# Designing a minibinder for a bacterial metal dependent phosphohydrolase

The surface this binder covers on its target, a bacterial metal dependent phosphohydrolase, is made mostly of loops, with a few strand and helix residues alongside. It includes an acidic stretch, several lysines and some aromatic rings.

Target sequence: MNKKWSIDDIQNTWQLATKLHDGQKYGGANQGEHIEYINHIGSVVFEIMTAITMEDGMNSDLAIKCAILHDTIEDTNLSYDDILSRFGSAVANGVLALTKKENISGKREKMLDSLNRIKEQPKEIWAIKMADRISNLYAPPFYWTNEKKKEYLEEARLIHNELQAGNNYLGMRLANKITEYQKFID

Starting minibinder, 90 residues: GALTKDELSDAILRLAIQAEDDDDPAEVADRLRAIVDRVRDPGLDPALREEAEGRLATLLQRLENGEVTIREVRRALQAIARGVRETPLQ

This is the structural model for those sequences.
Amino acid sequence: MNKKWSIDDIQNTWQLATKLHDGQKYGGANQGEHIEYINHIGSVVFEIMTAITMEDGMNSDLAIKCAILHDTIEDTNLSYDDILSRFGSAVANGVLALTKKENISGKREKMLDSLNRIKEQPKEIWAIKMADRISNLYAPPFYWTNEKKKEYLEEARLIHNELQAGNNYLGMRLANKITEYQKFID
Amino acid sequence: GALTKDELSDAILRLAIQAEDDDDPAEVADRLRAIVDRVRDPGLDPALREEAEGRLATLLQRLENGEVTIREVRRALQAIARGVRETPLQ
């Protein structure tokens, strides 16, 4: 069934995200690359919009809005209550579940907690977590060691194992990216 | 030589980008301390020092004392880097 979303709502949500992430950057594959963080947000949105066309069953409005906002609680001053007031509880709960808790010791334990909270949400939120990892499994930052790349790949396998049932297209895509990522590890 | 505006902003931003939330805070602190030392170079433009030194030094002290997380440090560093970029020079 064809999914519908409001392009005006997406444009307004996108504009909010660009303002919130303004000035934030991440490191690219080449020496000295500093890339605007909104590029990462857009990459995740592109993955989600593609998945909507490839597989029925996703609530497009929920999926796209949560993809746009998925790092806003974690990386900006936007609060759960702000999202609740502006976007409603389904979007606010989805974004909250995608936000890692700061007070959990240990990288693996932090990820397991995050995955457990995501699994309590609609499958659109599972899909966004996979899309987020897919977008980060292109070429790694130039300053990563082989050890860091291996750890990141193992974390991607955990995400795939736990969340692949959320969307078959993205599950297969994540599996392929995991396989391809080996070329960056010596 | 003393850092230019762009070199200082880039140094601060590189640390903010390359640090990971789960890195060893002591290693991040060492890198931040190196930047603080560069800001204290007498040859640095005084407007740049006025914008950056106090903020960077306070951030370093809080990191060393365990009063902030690396995620909080990374966000603060991005704000400081922006402030440096926007500082007018004579």

All structures here, and the effects of all sequence changes, are computed rather than measured. Each design makes one or two swaps in the parent, meaning the best design so far.

## The target's strands and acidic loops

I17Q replaces binder Ile17, in helix 1, which rests against target Lys25, Tyr26 and His34 and makes a backbone hydrogen bond to Tyr143. Does the binder become less sticky?

Prediction: Yes, far less sticky. The design cannot be placed reliably on the target, so its contacts are unknown. A polar amide probably suits this spot less than a branched hydrocarbon.

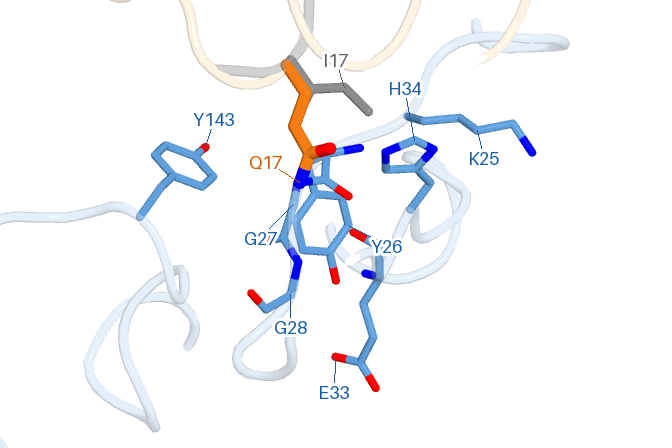
I17Q laid onto the parent's pose, with the old side chain gray, the new one orange, and target residues, including Lys25, Tyr26, His34 and Tyr143, blue. The close-ups each come from a single predicted structure, whose polar contacts are dashed; a bond that most other predictions lack is treated as absent in the text.

Binder Arg75, in helix 4, lies against target Thr76 and hydrogen-bonds to Asn77. Does R75N weaken or strengthen binding?

Prediction: Neither; it is about steady, and the parent stays. Asn75 only grazes target Glu74 and Asp75, suggesting that the arginine's contacts add little here.

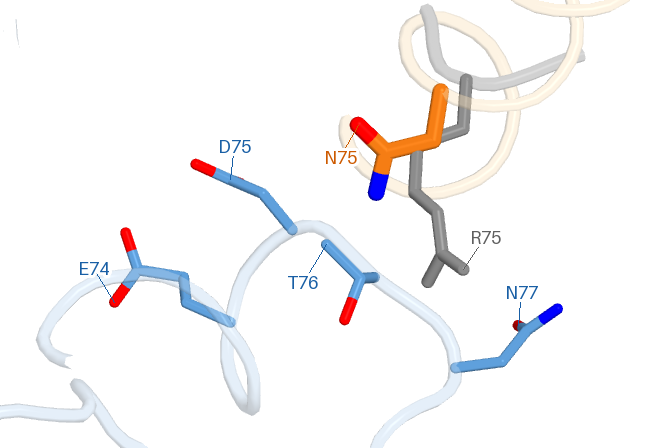
R75N beside target Glu74, Asp75, Thr76 and Asn77.

R71E and R75Q together change that same arginine and binder Arg71, which touches target Glu74 and forms a salt bridge with Glu102. Does this design bind less or more avidly than the parent?

Prediction: Far less avidly. No trustworthy bound arrangement emerges. Repulsion between acids is a plausible cause, though this design cannot separate the two swaps.

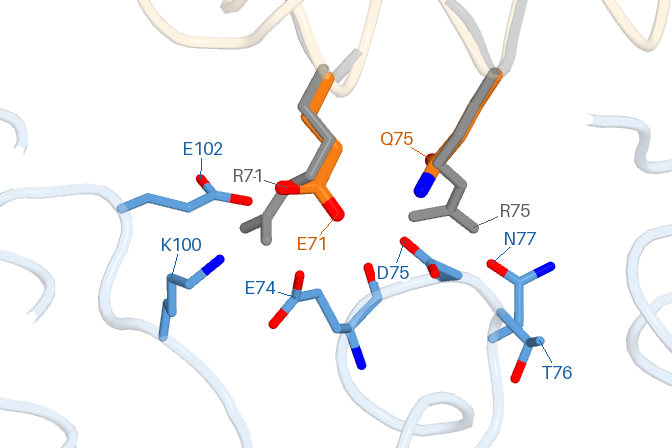
R71E and R75Q laid onto the parent's pose, near target Glu74, Thr76 and Glu102.

## The target's Asp22 to Lys25 stretch

Binder Arg82, in helix 4, meets target Asp22 through packing, a salt bridge and a hydrogen bond to its backbone. With R82K, is the binder less sticky?

Prediction: No, far stickier, and this becomes the parent. Lys82 keeps the salt bridge, drops the hydrogen bond and also touches target Gly23. Elsewhere, binder Thr69 gains a hydrogen bond to target Glu102, binder Arg75 loses its bond to target Asn77, and binder Arg85 nears target Lys25. The slimmer cation may let the helix settle better.

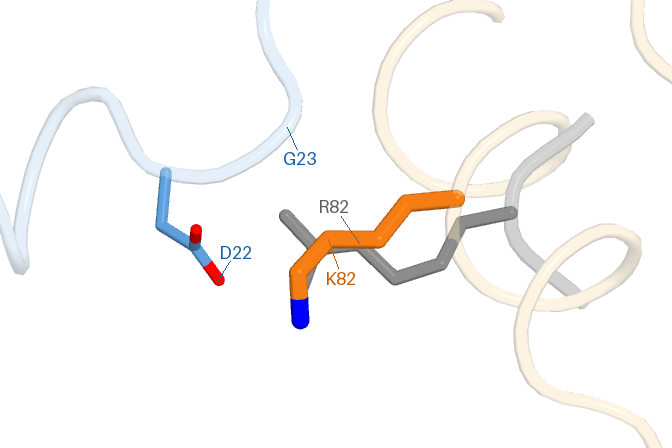
R82K beside target Asp22 and Gly23.

Binder Arg14, in helix 1, only brushes target His34, while binder Gln78, in helix 4, touches target Gln24 and hydrogen-bonds to the Lys25 backbone. Do R14D and Q78H together weaken or strengthen binding?

Prediction: They strengthen it, and both are carried forward. Binder Asp14 and Asp10 now hydrogen-bond to target His34. His78 keeps the glutamine's contacts and adds packing against target Lys25, although binder Lys82 loses its packing against target Asp22. Either swap, or both, could explain the gain.

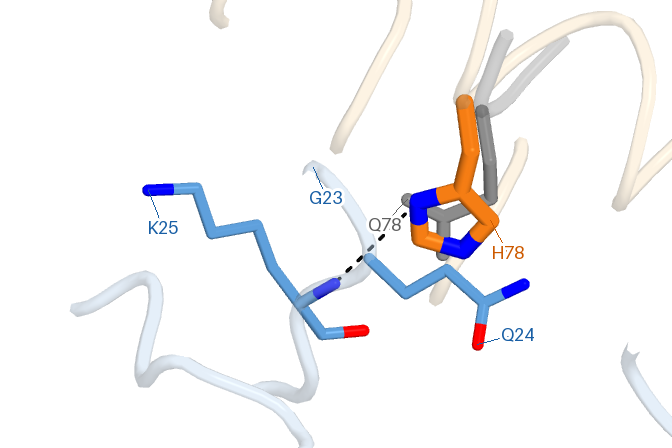
Q78H beside target Gly23, Gln24 and Lys25.

Binder Arg85, in helix 4, sits near another positive charge, target Lys25. Does the R85Y design bind less or more avidly?

Prediction: Less avidly. Tyr85 finds no lasting contact, and binder Arg75 loses a hydrogen bond to the backbone of target Thr76. Removing an apparent repulsion need not help.

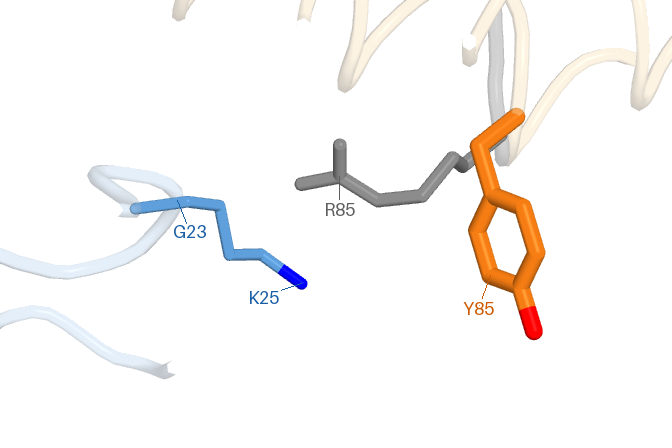
R85Y near target Gly23 and Lys25.

Binder Leu13, in helix 1, leans on target Lys25 and His34. Does L13T make the binder less sticky?

Prediction: No, stickier, so this is the new parent. Thr13 keeps both partners. Binder Ile17 now reaches target Gly27 and binder Asp22 reaches target Lys107, while binder Asp10 loses its hydrogen bond to target His34. A smaller, more polar side chain may allow a closer fit.

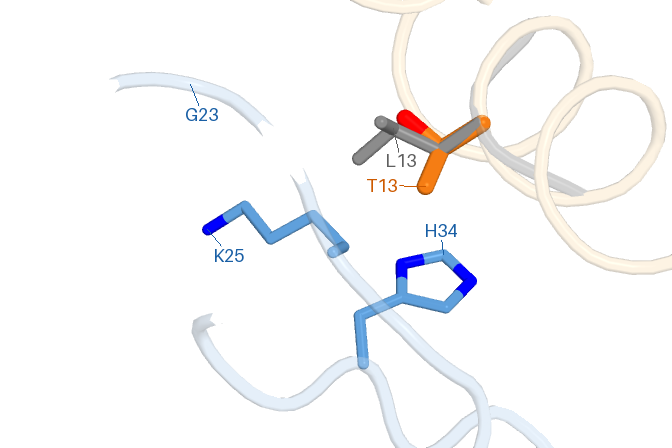
L13T beside target Gly23, Lys25 and His34.

## Charged patches and the target's His34

Binder Arg71 now hydrogen-bonds to the backbone of target Lys100, besides touching Glu74 and pairing with Glu102. Does R71E alone weaken or strengthen binding?

Prediction: It weakens it greatly. Glu71 faces target Glu74, Asp75 and Glu102, and binder Thr69 and Asp22 lose their contacts. Repulsion is the likely cause, and this swap could suffice to explain the earlier result with R75Q.

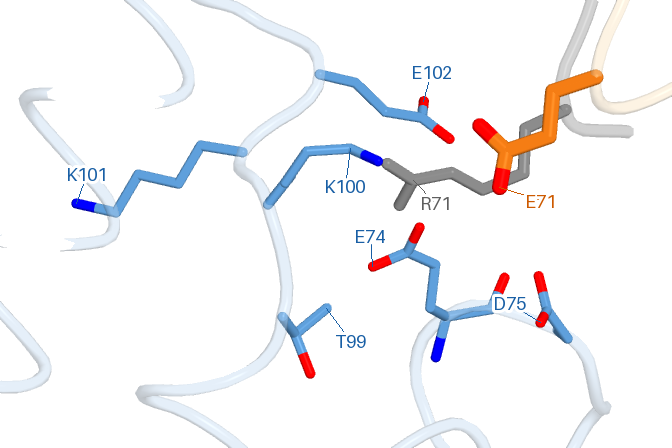
R71E among target Glu74, Asp75, Lys100 and Glu102.

Binder Asp14 hydrogen-bonds to target His34. Does the D14N design bind less or more avidly than the parent?

Prediction: About equally avidly, so the parent stays. Asn14 keeps the bond, suggesting that it needs no charge, though the contacts with target Gly27 and Lys107 made by binder Ile17 and Asp22 lapse.

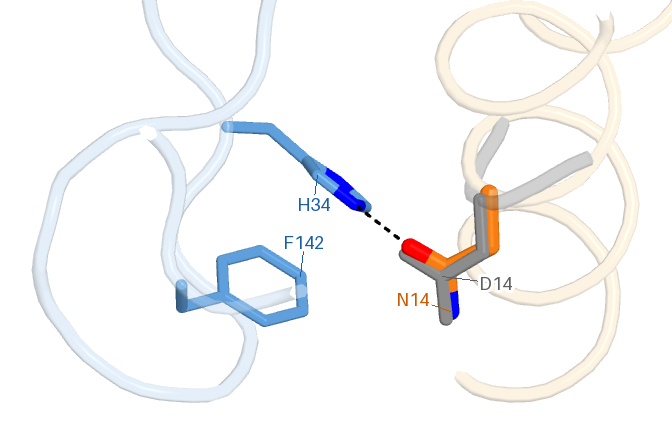
D14N near target His34 and Phe142.

The binder's own Asp22, in a loop, touches target Lys107. With D22E, does the binder become less sticky?

Prediction: No, about equally sticky, and the swap is not kept. Glu22 retains that contact and adds a salt bridge to target Lys110. Water may compete for these charges, leaving little net gain.

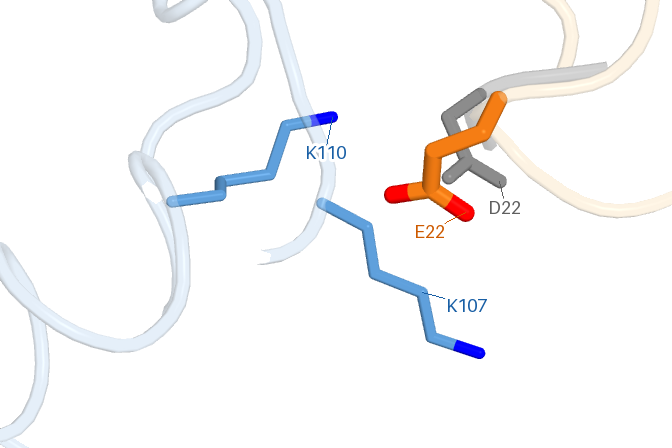
D22E beside target Lys107 and Lys110.

Binder Asp10, in helix 1, rests on target His34. Does D10Y weaken or strengthen binding?

Prediction: Neither appreciably, and Asp10 stays. Tyr10 touches target Gly32 and His34 and hydrogen-bonds to the Gly32 backbone. Binder Asp14 gains packing against target His34, but binder Arg75 loses a bond to the backbone of target Glu74, so gains and losses may cancel.

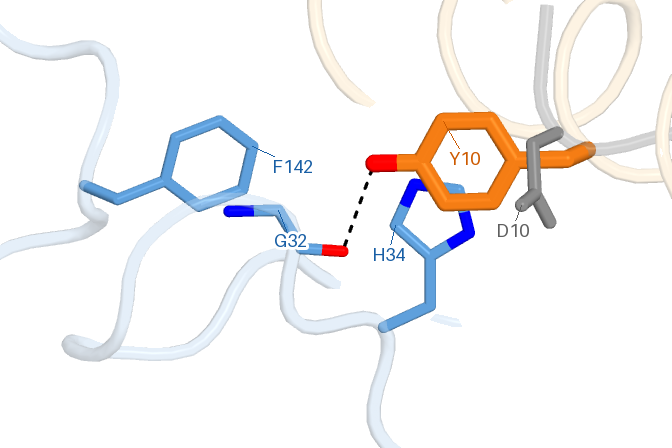
D10Y near target Gly32, His34 and Phe142.

Binder Thr13 sits against target Lys25 and His34. Does the T13I design bind less or more avidly?

Prediction: Less avidly. Ile13 has the same partners, so the contacts offer no explanation. Since leucine also trails threonine, small size or a hydroxyl seems preferable to hydrophobic bulk here.

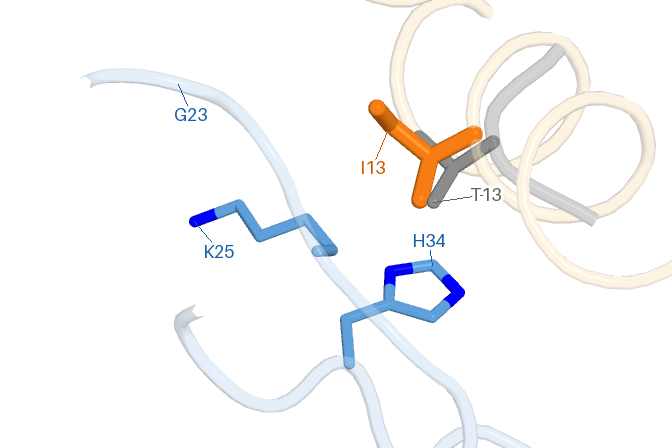
T13I beside target Gly23, Lys25 and His34.

D10L and D14N change two binder residues that meet target His34, Asp10 by packing and Asp14 by a hydrogen bond. Is the binder less sticky with both?

Prediction: Yes, less sticky. Both contacts survive, leaving the cause unclear. D14N alone makes little difference, which points to Leu10 or to the combination, perhaps the loss of both acids.

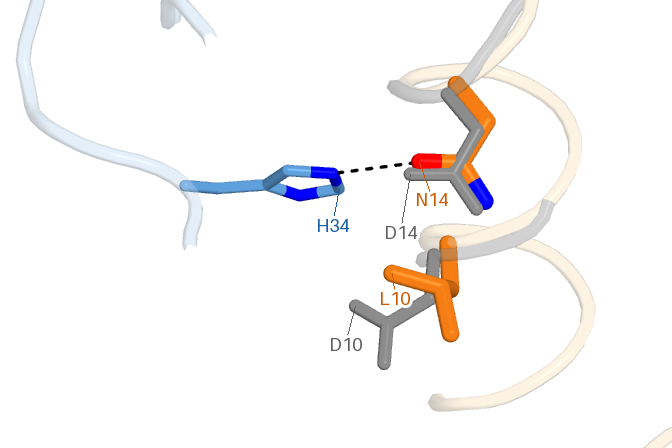
D10L and D14N beside target His34.

D10A trims binder Asp10, which lies on target His34, to a methyl side chain. Does that weaken or strengthen binding?

Prediction: Neither; it holds roughly steady, and the parent is unchanged. Ala10 scarcely reaches target His34, so this contact appears dispensable.

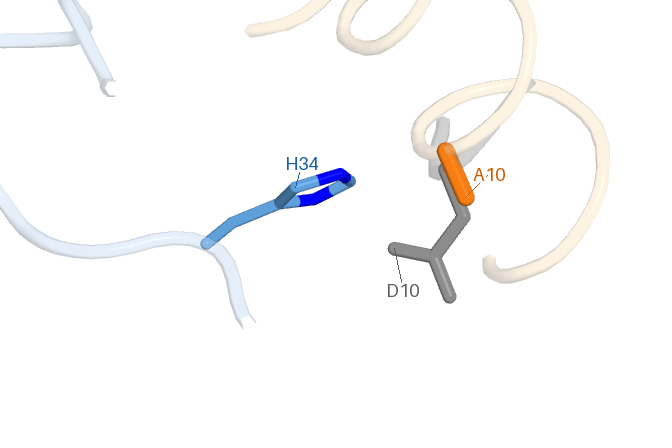
D10A near target His34.

## The binder's loop and helix 4

Binder Asp21, in a loop, lies close to the similarly charged target Glu74. Does the D21Y design bind less or more avidly?

Prediction: Less avidly. Tyr21 settles against target Trp144 and Lys148, with a backbone hydrogen bond to the latter, and binder Arg71 and Arg74 gain polar contacts with target Glu74 and Asp75. However, binder Glu20 loses its salt bridge to target Lys148, and binder Ile17 and Asp22 part from target His34 and Lys107. Accommodating the ring may cost more than it returns.

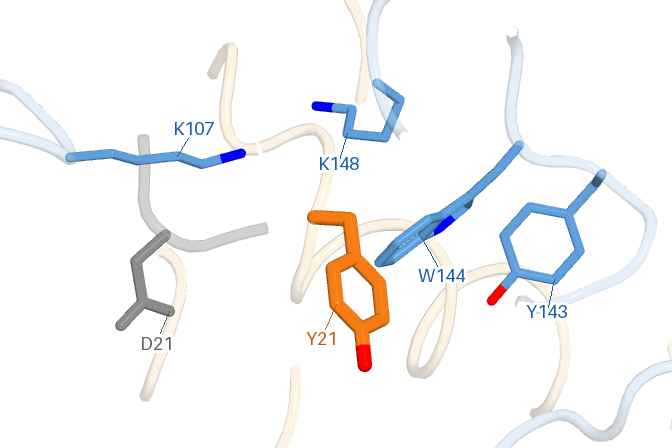
D21Y, with the parent laid onto the new pose, near target Lys107, Tyr143, Trp144 and Lys148.

In helix 4, binder Arg74 skims target Asp75, while binder Lys82 forms a salt bridge with target Asp22 and touches Gly23. With R74K and K82I, does the binder become less sticky?

Prediction: Yes, far less sticky. Lys74 has no consistent partner, and Ile82 keeps only the contact with target Gly23. The missing salt bridge is a plausible cause, but neither swap is tested alone.

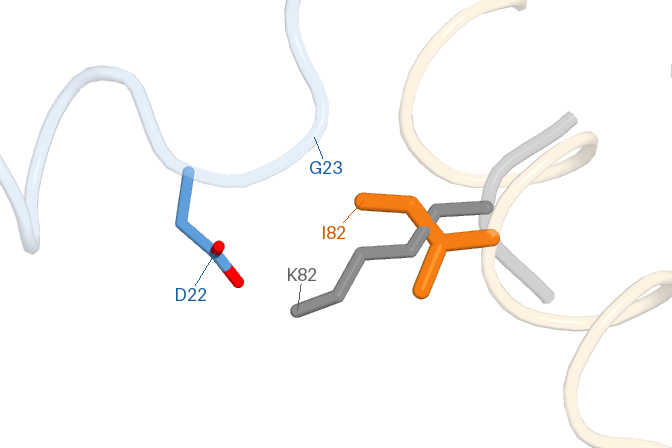
K82I beside target Asp22 and Gly23.

## The whole interface

The best design carries L13T, R14D, Q78H and R82K. It is predicted to bind far better than the start, with a confidently modelled interface.

Its sequence: GALTKDELSDAITDLAIQAEDDDDPAEVADRLRAIVDRVRDPGLDPALREEAEGRLATLLQRLENGEVTIREVRRALHAIAKGVRETPLQ

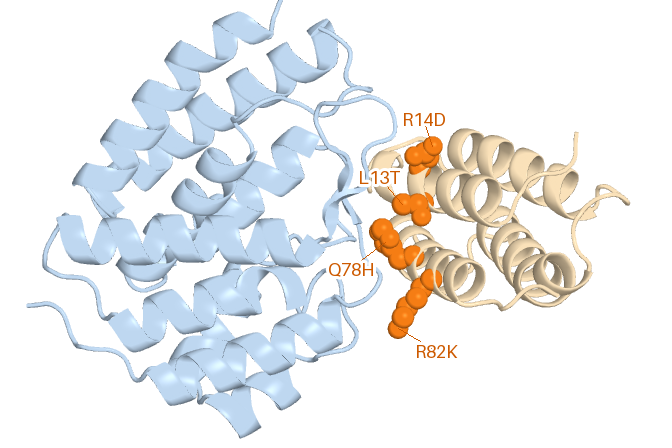
The final complex, with the target pale blue, the binder pale orange, and side chains that differ from the start as orange spheres.

On binder helix 1, the predictions favor hydrophobic Ile17 against the target's strands and Tyr143, and threonine over leucine or isoleucine at 13. Position 14 accepts aspartate or asparagine as a hydrogen-bond partner for target His34.

On helix 4, they favor Arg71 facing target Glu74 and Glu102, lysine over arginine at 82 facing target Asp22, and arginine over tyrosine at 85. Binder His78, against target Gln24 and Lys25, is supported only jointly with Asp14.

Binder positions 10, 22 and 75 tolerate the single swaps tried, without predicted benefit. The predictions argue against glutamine at 17, an acid at 71, tyrosine at 21, and the pairs D10L with D14N and R74K with K82I.